Designing a nanobody against a CYTH domain-containing protein

Target, a CYTH domain-containing protein: MGIEIERKYLIASAGWRDLVTATQLLRQGYLTAGSGVTVRVRTVDDRLGYITIKSGGSALARAEFEYEVPIADARQMLGYVRGAQIEKLRHLLDLPDGDWVVDEFQGRHAGLLIAEVELESPTRKLDLPDWLGDEVTGDPQYYNSSLAMLVGGEI

Starting nanobody, numbered sequentially along the chain: QVQLQESGGGLVQAGGSLRLSCAASGSISSIITMGWYRQAPGKLRELVAAITRGGRTVYADSVKGRFTISRDNAKNTVYLQMNSLKAEDTAVYYCNARAFEDYKIEKYWGQGTQVTVSS

This is the structural model for those sequences.
């Protein structure tokens, strides 16, 4: 609840796999299309459901409001999303410098790996792991909402 | 819910040492990282050191070689050994815990302990 400050990176090598300490299955989609404000439905391990509203904001920092909803409602709302559902494994990493995850996309985006780190301030310096590729923070091609709407692979 | 109890702050002469402790209680099984931040008057809070459950550490450049973070998992306590203290180390030191709950990191803070280094 508040301002989310994060950076995103592509993955250059497999060194992150030894750091995984927890994994969750995320299934999500977007009830809004093409606006600066997004409304996302997400289920976690088919047990927990959430509605998330994010502002259009800057590439680095966006307002975020998230609410738990009944899992049955979240499952039903996933049927109403625009574009495609996104399915990914979210891996939490055992790293002390920032809150790191690696999203391993499934289905139509299989093969895509994105590292994300949430920071307590925009000026925090990080020692970047050697398995990272290019930073893609603020690149719309790698927003989940854009990936849900992308037609590069057929639905 | 995680509660953090800090101790070990105080006044010390430059070149001296202090050891800070932070004990965690409550929902401690979800804690993945514990660490120390500090804030001097008029400055932003900055990371000093952190340690994961697996023992991986990070240090701010300004404290590398002088400070050592350690963790006693049986007591759910993190320690910061501060050696060769300098005037610029004067600050309020805050214990921090990061817990993984429902696919999110929740952050918990202690109330802070003053460290004052006299020259």
């Amino acid at each position: 609840m508040g301002i989310e400050i994060e950076r995103k990176y592509l993955i250059a090598s497999a060194g992150w796999r030894d750091l995984v300490t927890a994994t969750q299955l995320l299934r999500q989609g977007y009830l809004t299309a093409g606006s600066g404000v997004t409304v996302r439905v997400r289920t976690v391990d088919d047990r927990l459901g959430y509605i998330t509203i994010k502002s259009g904001g800057s590439a680095l920092a966006r307002a975020e409001f998230e609410y738990e909803v009944p899992i049955a409602d979240a499952r039903q709302m996933l049927g109403y999303v625009r574009g495609a559902q996104i399915e990914k494994l979210r891996h939490l990493l055992d790293l002390p410098d920032g809150d790191w995850v690696v999203d391993e996309f499934q289905g139509r985006h299989a093969g895509l790996l994105i590292a994300e780190v949430e920071l307590e301030s925009p000026t925090r310096k990080l020692d970047l792991p050697d398995w990272l590729g290019d930073e893609v923070t603020g690149d719309p091609q790698y927003y989940n909402s854009s990936l849900a709407m992308l037609v590069g692979g057929e639905i | 819910q995680v509660q953090l109890q800090e101790s070990g702050g105080g006044l010390v002469q430059a070149g001296g040492s202090l050891r800070l402790s932070c004990a965690a209680s409550g929902s401690i099984s979800s804690i993945i990282t514990m660490g120390w931040y500090r804030q001097a008057p008029g400055k932003l809070r900055e990371l000093v050191a952190a340690i994961t459950r697996g023992g991986r550490t990070v240090y701010a450049d300004s404290v590398k070689g002088r400070f050592t973070i350690s963790r006693d998992n049986a007591k759910n306590t993190v320690y910061l050994q501060m050696n060769s203290l300098k005037a610029e180390d004067t600050a309020v030191y805050y214990c921090n815990a990061r817990a993984f709950e429902d696919y999110k990191i929740e952050k918990y803070w202690g109330q802070g302990t003053q460290v004052t280094v006299s020259s």

All structures and binding changes here are computed predictions, not laboratory measurements.

What does R53S do in the binder's CDR2? It is predicted to be harmful. R53 only grazes target D94, yet with serine the binder cannot be placed reliably. So faint a contact does not explain the result, though a positive charge may be useful near this acidic residue.

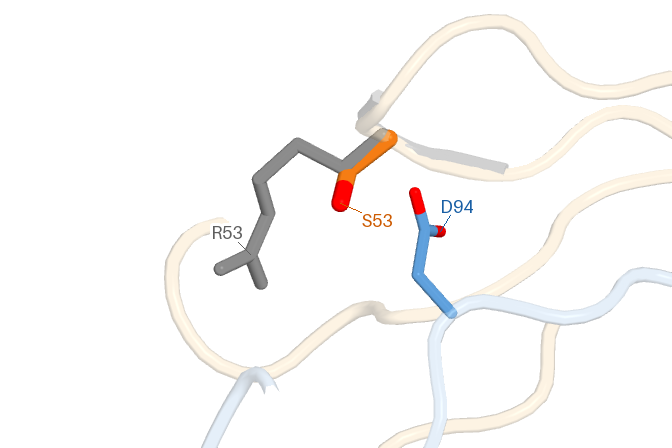
R53S beside target D94, with the old side chain gray, the new one orange and target residues blue. Throughout, dashed lines are the polar contacts of just the one model drawn; the discussion ignores those that don't recur across predictions.

How does the binder fare with I51T, R56M and I105A together? Predicted binding is greatly reduced. In CDR2, I51 has no consistent target contact, while R56 lies against target L19 and P96 and forms a salt bridge with D94. In CDR3, I105 rests on target D99. Methionine cannot form that bridge and alanine offers less packing surface, but no dependable pose remains to show which mutation matters.

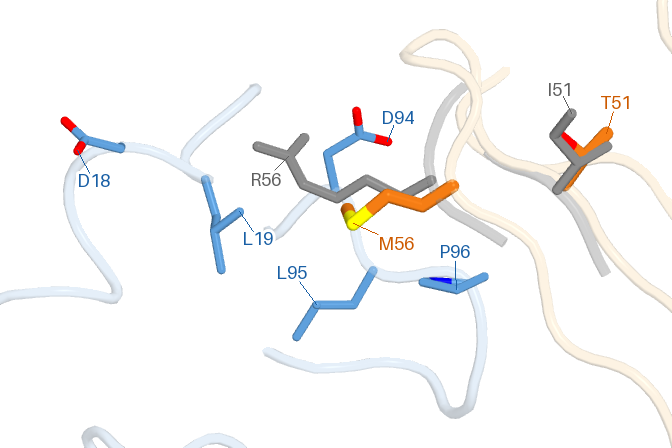
R56M and I51T near target L19, D94 and P96.

What about R56F alone? The modelled interface deteriorates sharply, and the binder's placement becomes uncertain. Arginine offers both a flexible stem for packing on target L19 and P96 and a charged tip for the acidic surroundings. A rigid, neutral ring apparently cannot replace that combination.

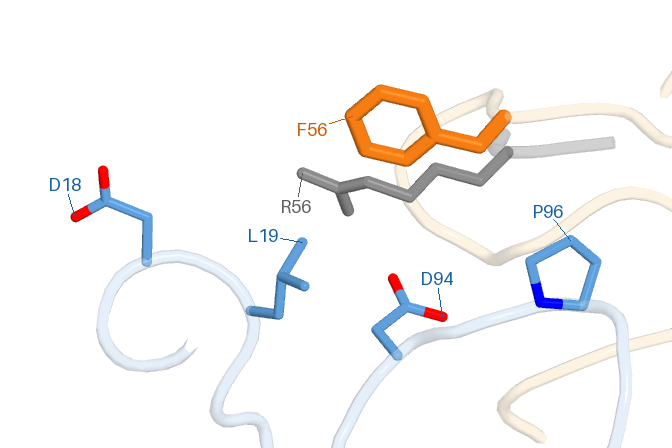
R56F with target D18, L19, D94 and P96.

What follows from combining R53K, R56L and I105L? The variant is predicted to destabilize the complex severely, and it has no credible pose. Binder positions 53 and 105 keep their chemical character, whereas position 56 loses the charge that pairs with target D94. Given R56F, the leucine at 56 is a plausible cause, though it is not isolated here.

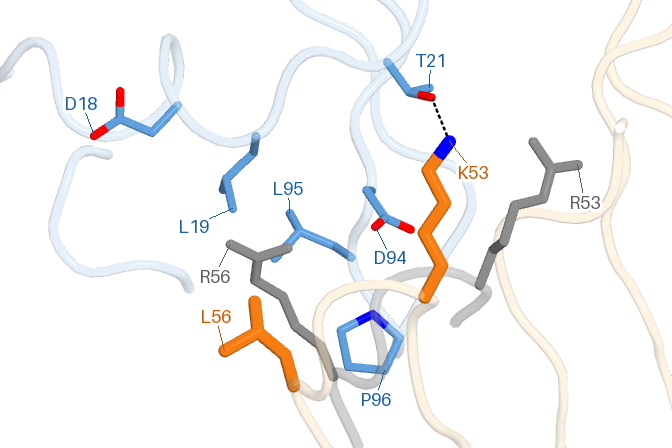
R56L and R53K near target L19, T21, D94 and P96.

How does V58T affect CDR2? It is predicted to be harmless, with no real gain, and is not kept. Threonine has nearly the shape of valine and packs on the same target residues, P96 and D97, which suggests that this spot accepts a hydroxyl. Elsewhere, binder I32 loses contact with target L92, and binder Y103 with target Q24.

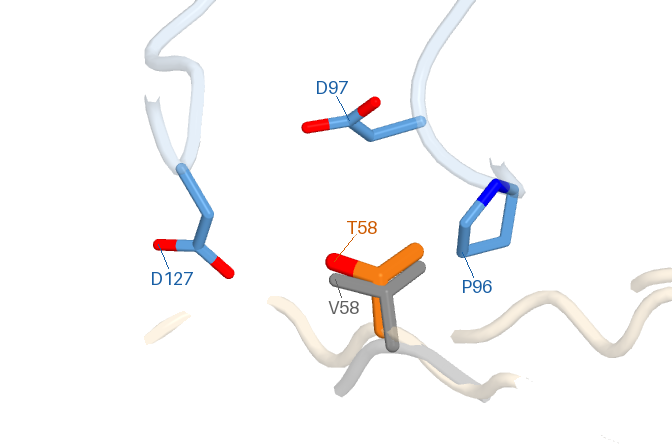
V58T with target P96, D97 and D127.

What happens with I105L on its own? Predicted binding is reduced. Leucine still rests on target D99, but nearby binder Y103 leaves target Q24, R42 and Y50 for D45 and R47. The different branching may shift CDR3 into a less favorable position.

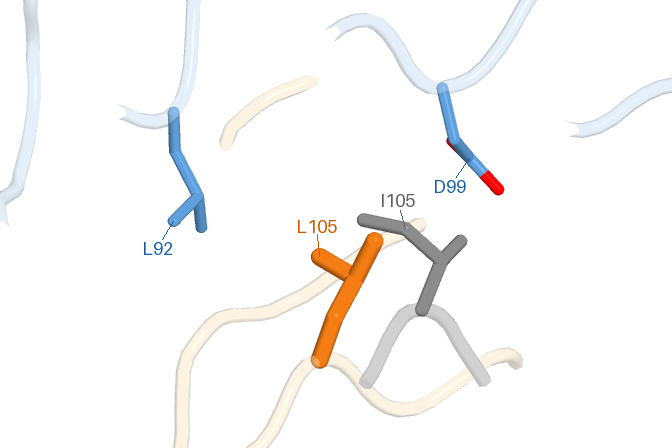
I105L with target L92 and D99.

How does the binder respond to R56I? The mutation is predicted to be very harmful, leaving no reliable pose. Isoleucine is hydrophobic, like target L19 and P96, but it lacks arginine's reach and cannot pair with D94. As with phenylalanine, hydrophobic surface alone seems insufficient.

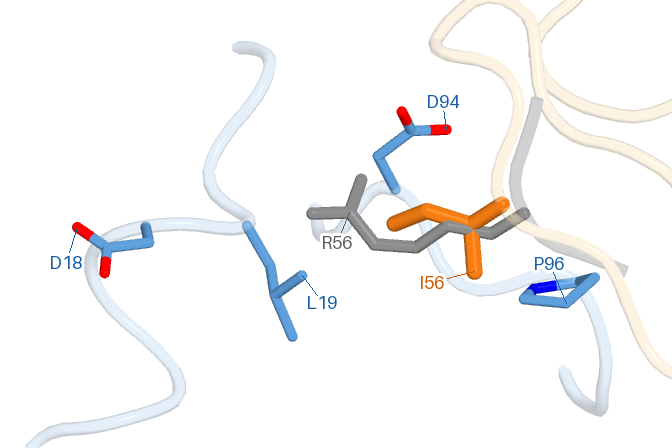
R56I with target D18, L19, D94 and P96.

What do A50N, D102Y and K107Y do together? The modelled interface deteriorates badly. Beforehand, binder A50 brushes target P96, while in CDR3, D102 packs on target L48 and K107 forms a salt bridge with target D99. Afterwards the pose is uncertain. Crowding or the loss of that bridge could be responsible, but the effects cannot be separated.

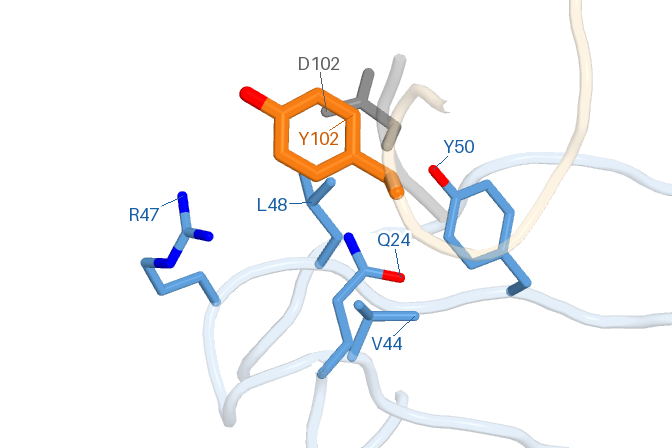
D102Y near target Q24, V44, L48 and Y50.

What is the effect of Y103L in CDR3? It is predicted to destabilize the complex. Tyrosine packs on target strand residues Q24, R42, V44 and Y50 and hydrogen bonds to E66. Leucine instead lies against target D45, R47 and L48, with a backbone hydrogen bond to Q24, and binder I32 and I105 lose their packing. This partly polar patch seems to suit a broad ring with a hydroxyl.

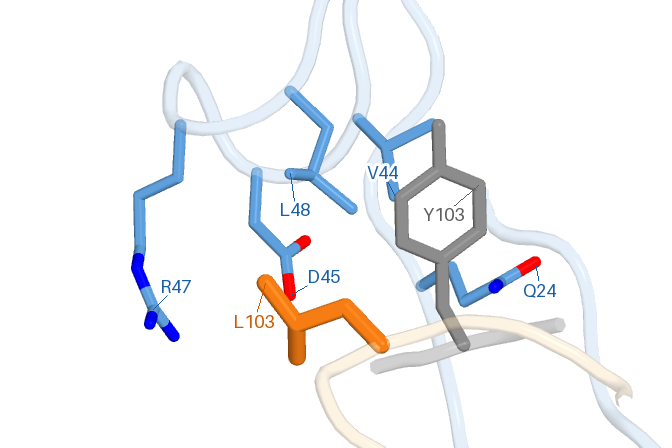
Y103L with target Q24, V44, D45, R47 and L48, the old binder laid onto the new pose.

What comes of T52A in CDR2? Predicted binding is improved, making this variant the best design so far. Alanine gives up threonine's hydrogen bond to target D94 but still packs on D94, L95 and P96. Neighboring binder R53 gains a hydrogen bond to target T21 and a backbone one to D94. The smaller side chain may let the two loops settle together more comfortably.

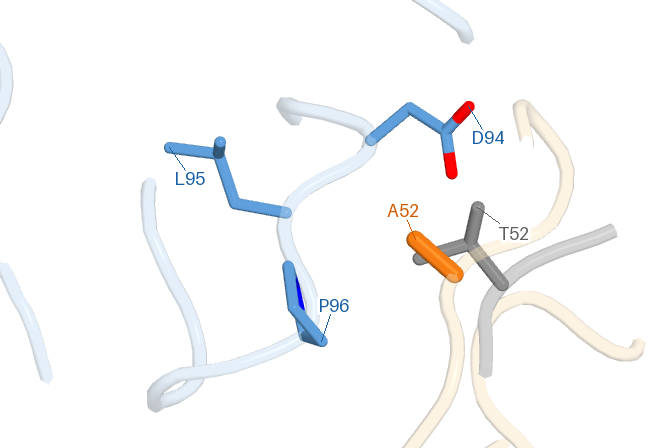
T52A against target D94, L95 and P96.

With A52 in place, what do I32V, V58I and I105P add? Predicted binding is essentially unchanged, and they are not kept. In CDR1, the shorter V32 loses target L92 and only skims L93 and D94. Binder I58 still packs on target P96 and D97, and P105 on D99. Binder Y103 gains a hydrogen bond to target R42 while R53 loses its bond to T21, so gains and losses may cancel.

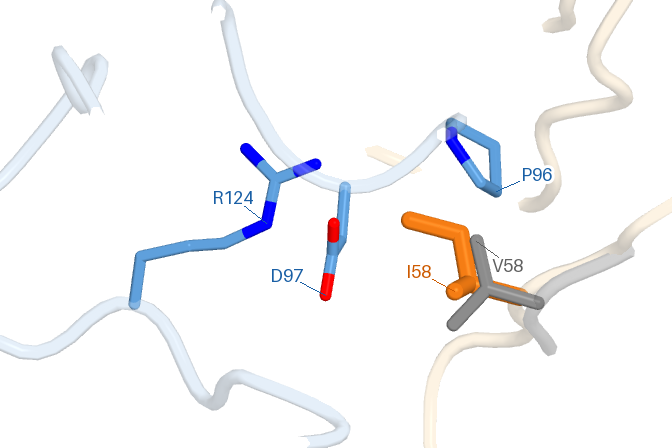
V58I with target P96, D97 and R124.

How do R53F, G54Y and R56F play out? Together they are predicted to be highly harmful. In the best design so far, the backbones of binder R53 and G54 hydrogen bond to target D94, and R56 packs on L19 and P96, though now without its salt bridge. The three aromatic residues remove two positive charges and may crowd the turn, and no trustworthy pose emerges. R56F was already very damaging alone, so the share of the other two is unknown.

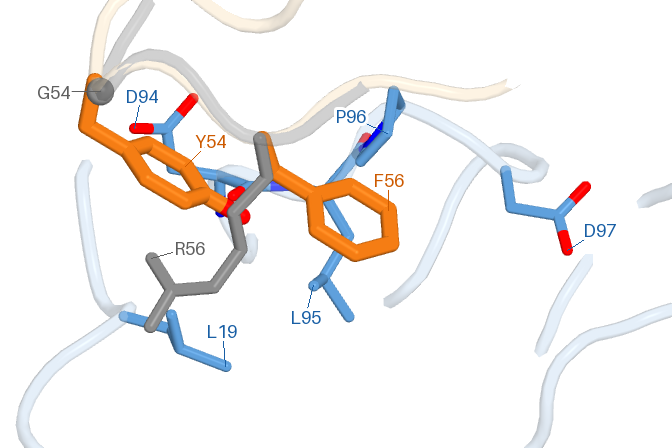
R56F and G54Y near target L19 and D94 to D97, the variant laid onto the earlier design's pose.

What does R98K change in CDR3? It is predicted to be harmless but no better, so arginine stays. Lysine keeps the salt bridge with target D99 and loses the hydrogen bond to the P96 backbone. Binder T33 and A50 gain packing on P96, and K107 bridges to D99. Positive charge may matter more here than the exact side chain.

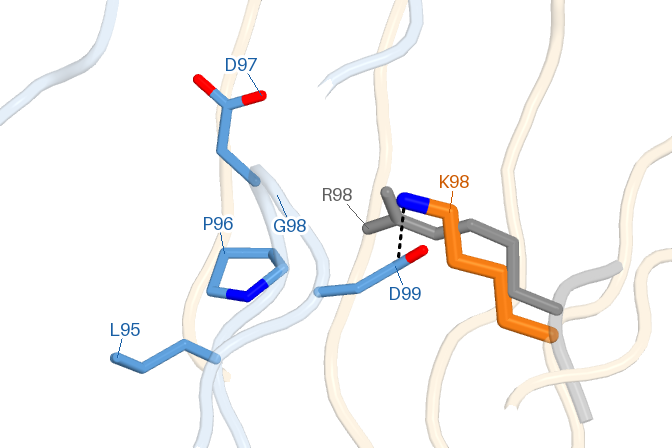
R98K beside target L95 to D99.

What is the result of I32L in CDR1? The modelled interface improves, and the mutation joins T52A in the best design so far. Isoleucine packs on target L92, whereas leucine only brushes T21 and D94. Binder L47, A50 and Y103 gain packing on target R124, P96 and D45 respectively, though Y103 loses Y50 and its bond to E66. The local contacts do not explain the gain, which may reflect a shift of the whole binder.

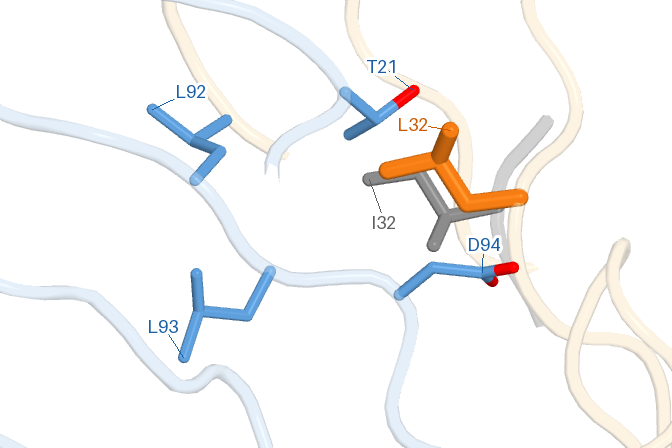
I32L with target T21, L92, L93 and D94.

How do A50F, R56W and D102W affect this design? Predicted binding is drastically reduced, with no convincing placement. Binder A50 and R56 both pack on target P96, and D102 lightly touches target L48 and Y50. Large rings may not fit around the proline, and position 56 again loses its arginine, but no single mutation can be blamed.

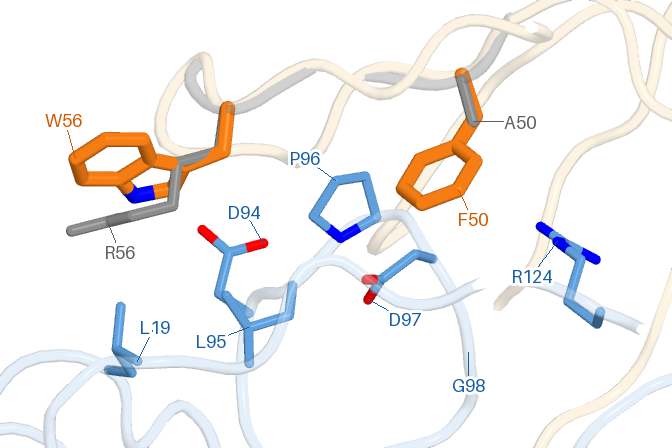
R56W and A50F near target L19, D94 to G98 and R124, the variant laid onto the earlier design's pose.

What happens with A52Y? It is predicted to destabilize the complex greatly. Alanine sits against target D94, L95 and P96, while tyrosine yields no dependable pose. With alanine ahead of threonine and tyrosine far behind, the likely explanation is that this site has very little room.

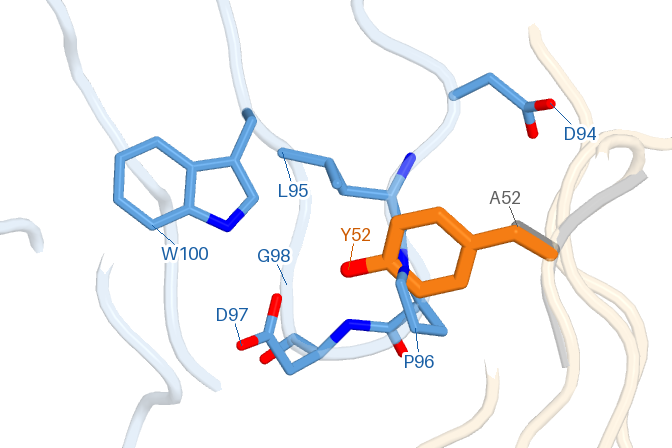
A52Y near target D94 to G98 and W100, the variant laid onto the earlier design's pose.

What do R53K, V58T and K107H do in combination? They are predicted to be helpful, and all three are carried forward. K53 preserves the charge and the backbone hydrogen bond to target D94. T58 still packs on target P96 and D97 and adds a hydrogen bond to D127. H107 hydrogen bonds to target D99, which K107 was only grazing by this stage. Binder Y103 also engages target R42. The new polar contacts may explain the gain, but no one mutation earns the credit, and V58T alone made little difference earlier.

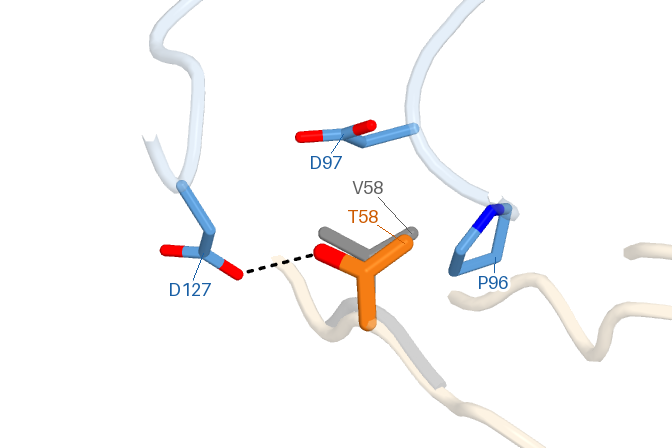
V58T with target P96, D97 and D127.

Where do L32S, T33F and Y103A lead? The modelled interface deteriorates markedly. Binder L32 now packs on target T21, a contact that serine loses, while F33 gains packing on target D94, L95 and P96. A103 retains a backbone bond to target Q24 and picks up L26 and R90, but loses tyrosine's contacts with R42, V44, Y50 and E66. Losing the ring probably contributes, as Y103L suggests, although the other two mutations may also matter.

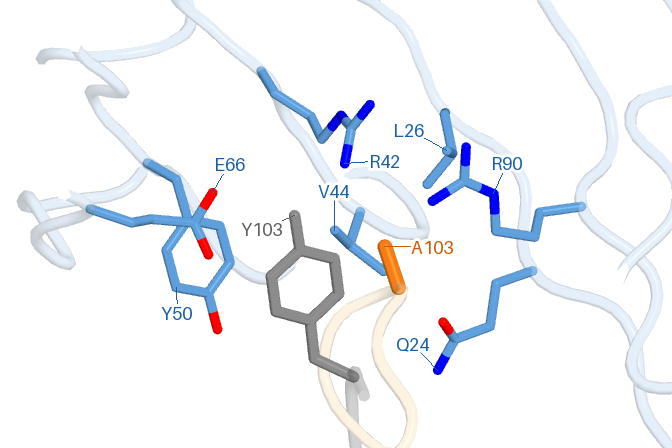
Y103A with target Q24, R42, V44, Y50, E66 and R90.

The best design overall carries I32L, T52A, R53K, V58T and K107H. Its predicted binding is much improved over the start, and its interface is modelled with confidence.

Final nanobody: QVQLQESGGGLVQAGGSLRLSCAASGSISSILTMGWYRQAPGKLRELVAAIAKGGRTTYADSVKGRFTISRDNAKNTVYLQMNSLKAEDTAVYYCNARAFEDYKIEHYWGQGTQVTVSS

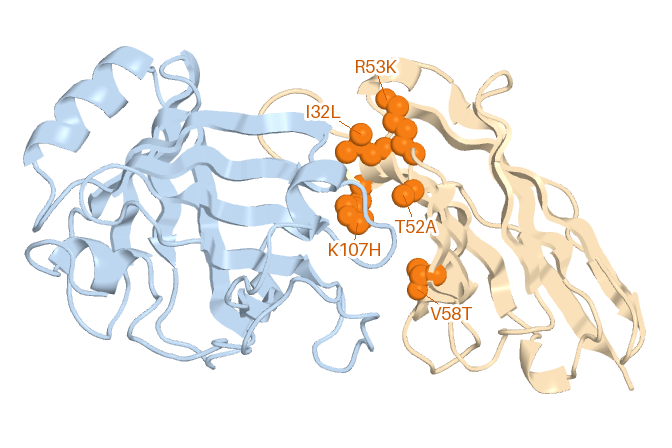
The final complex, with the target pale blue, the binder pale orange and side chains that differ from the start as orange spheres.

Along the target's acidic D94 to D99 loop, the predictions favor a close-fitting CDR2: small alanine at binder position 52, a positive residue at 53, backbone hydrogen bonds from 53 and G54, and arginine at 56 against target L19 and P96. Position 58 accepts a branched side chain, with threonine able to reach target D127. Target D99 pairs with arginine or lysine at binder position 98 and with histidine at 107.

On the target's strands, the predictions favor binder Y103 against R42, V44, Y50 and E66, leucine at 32 near T21, and isoleucine over leucine at 105. Binder F100, packed on target A22, Q24 and L92, and K104, paired with E64 and E66, also carry the modelled interface but were never varied. The predictions argue against bulk at binder position 52, serine at 53, hydrophobic replacements for R56 and loss of the tyrosine at 103.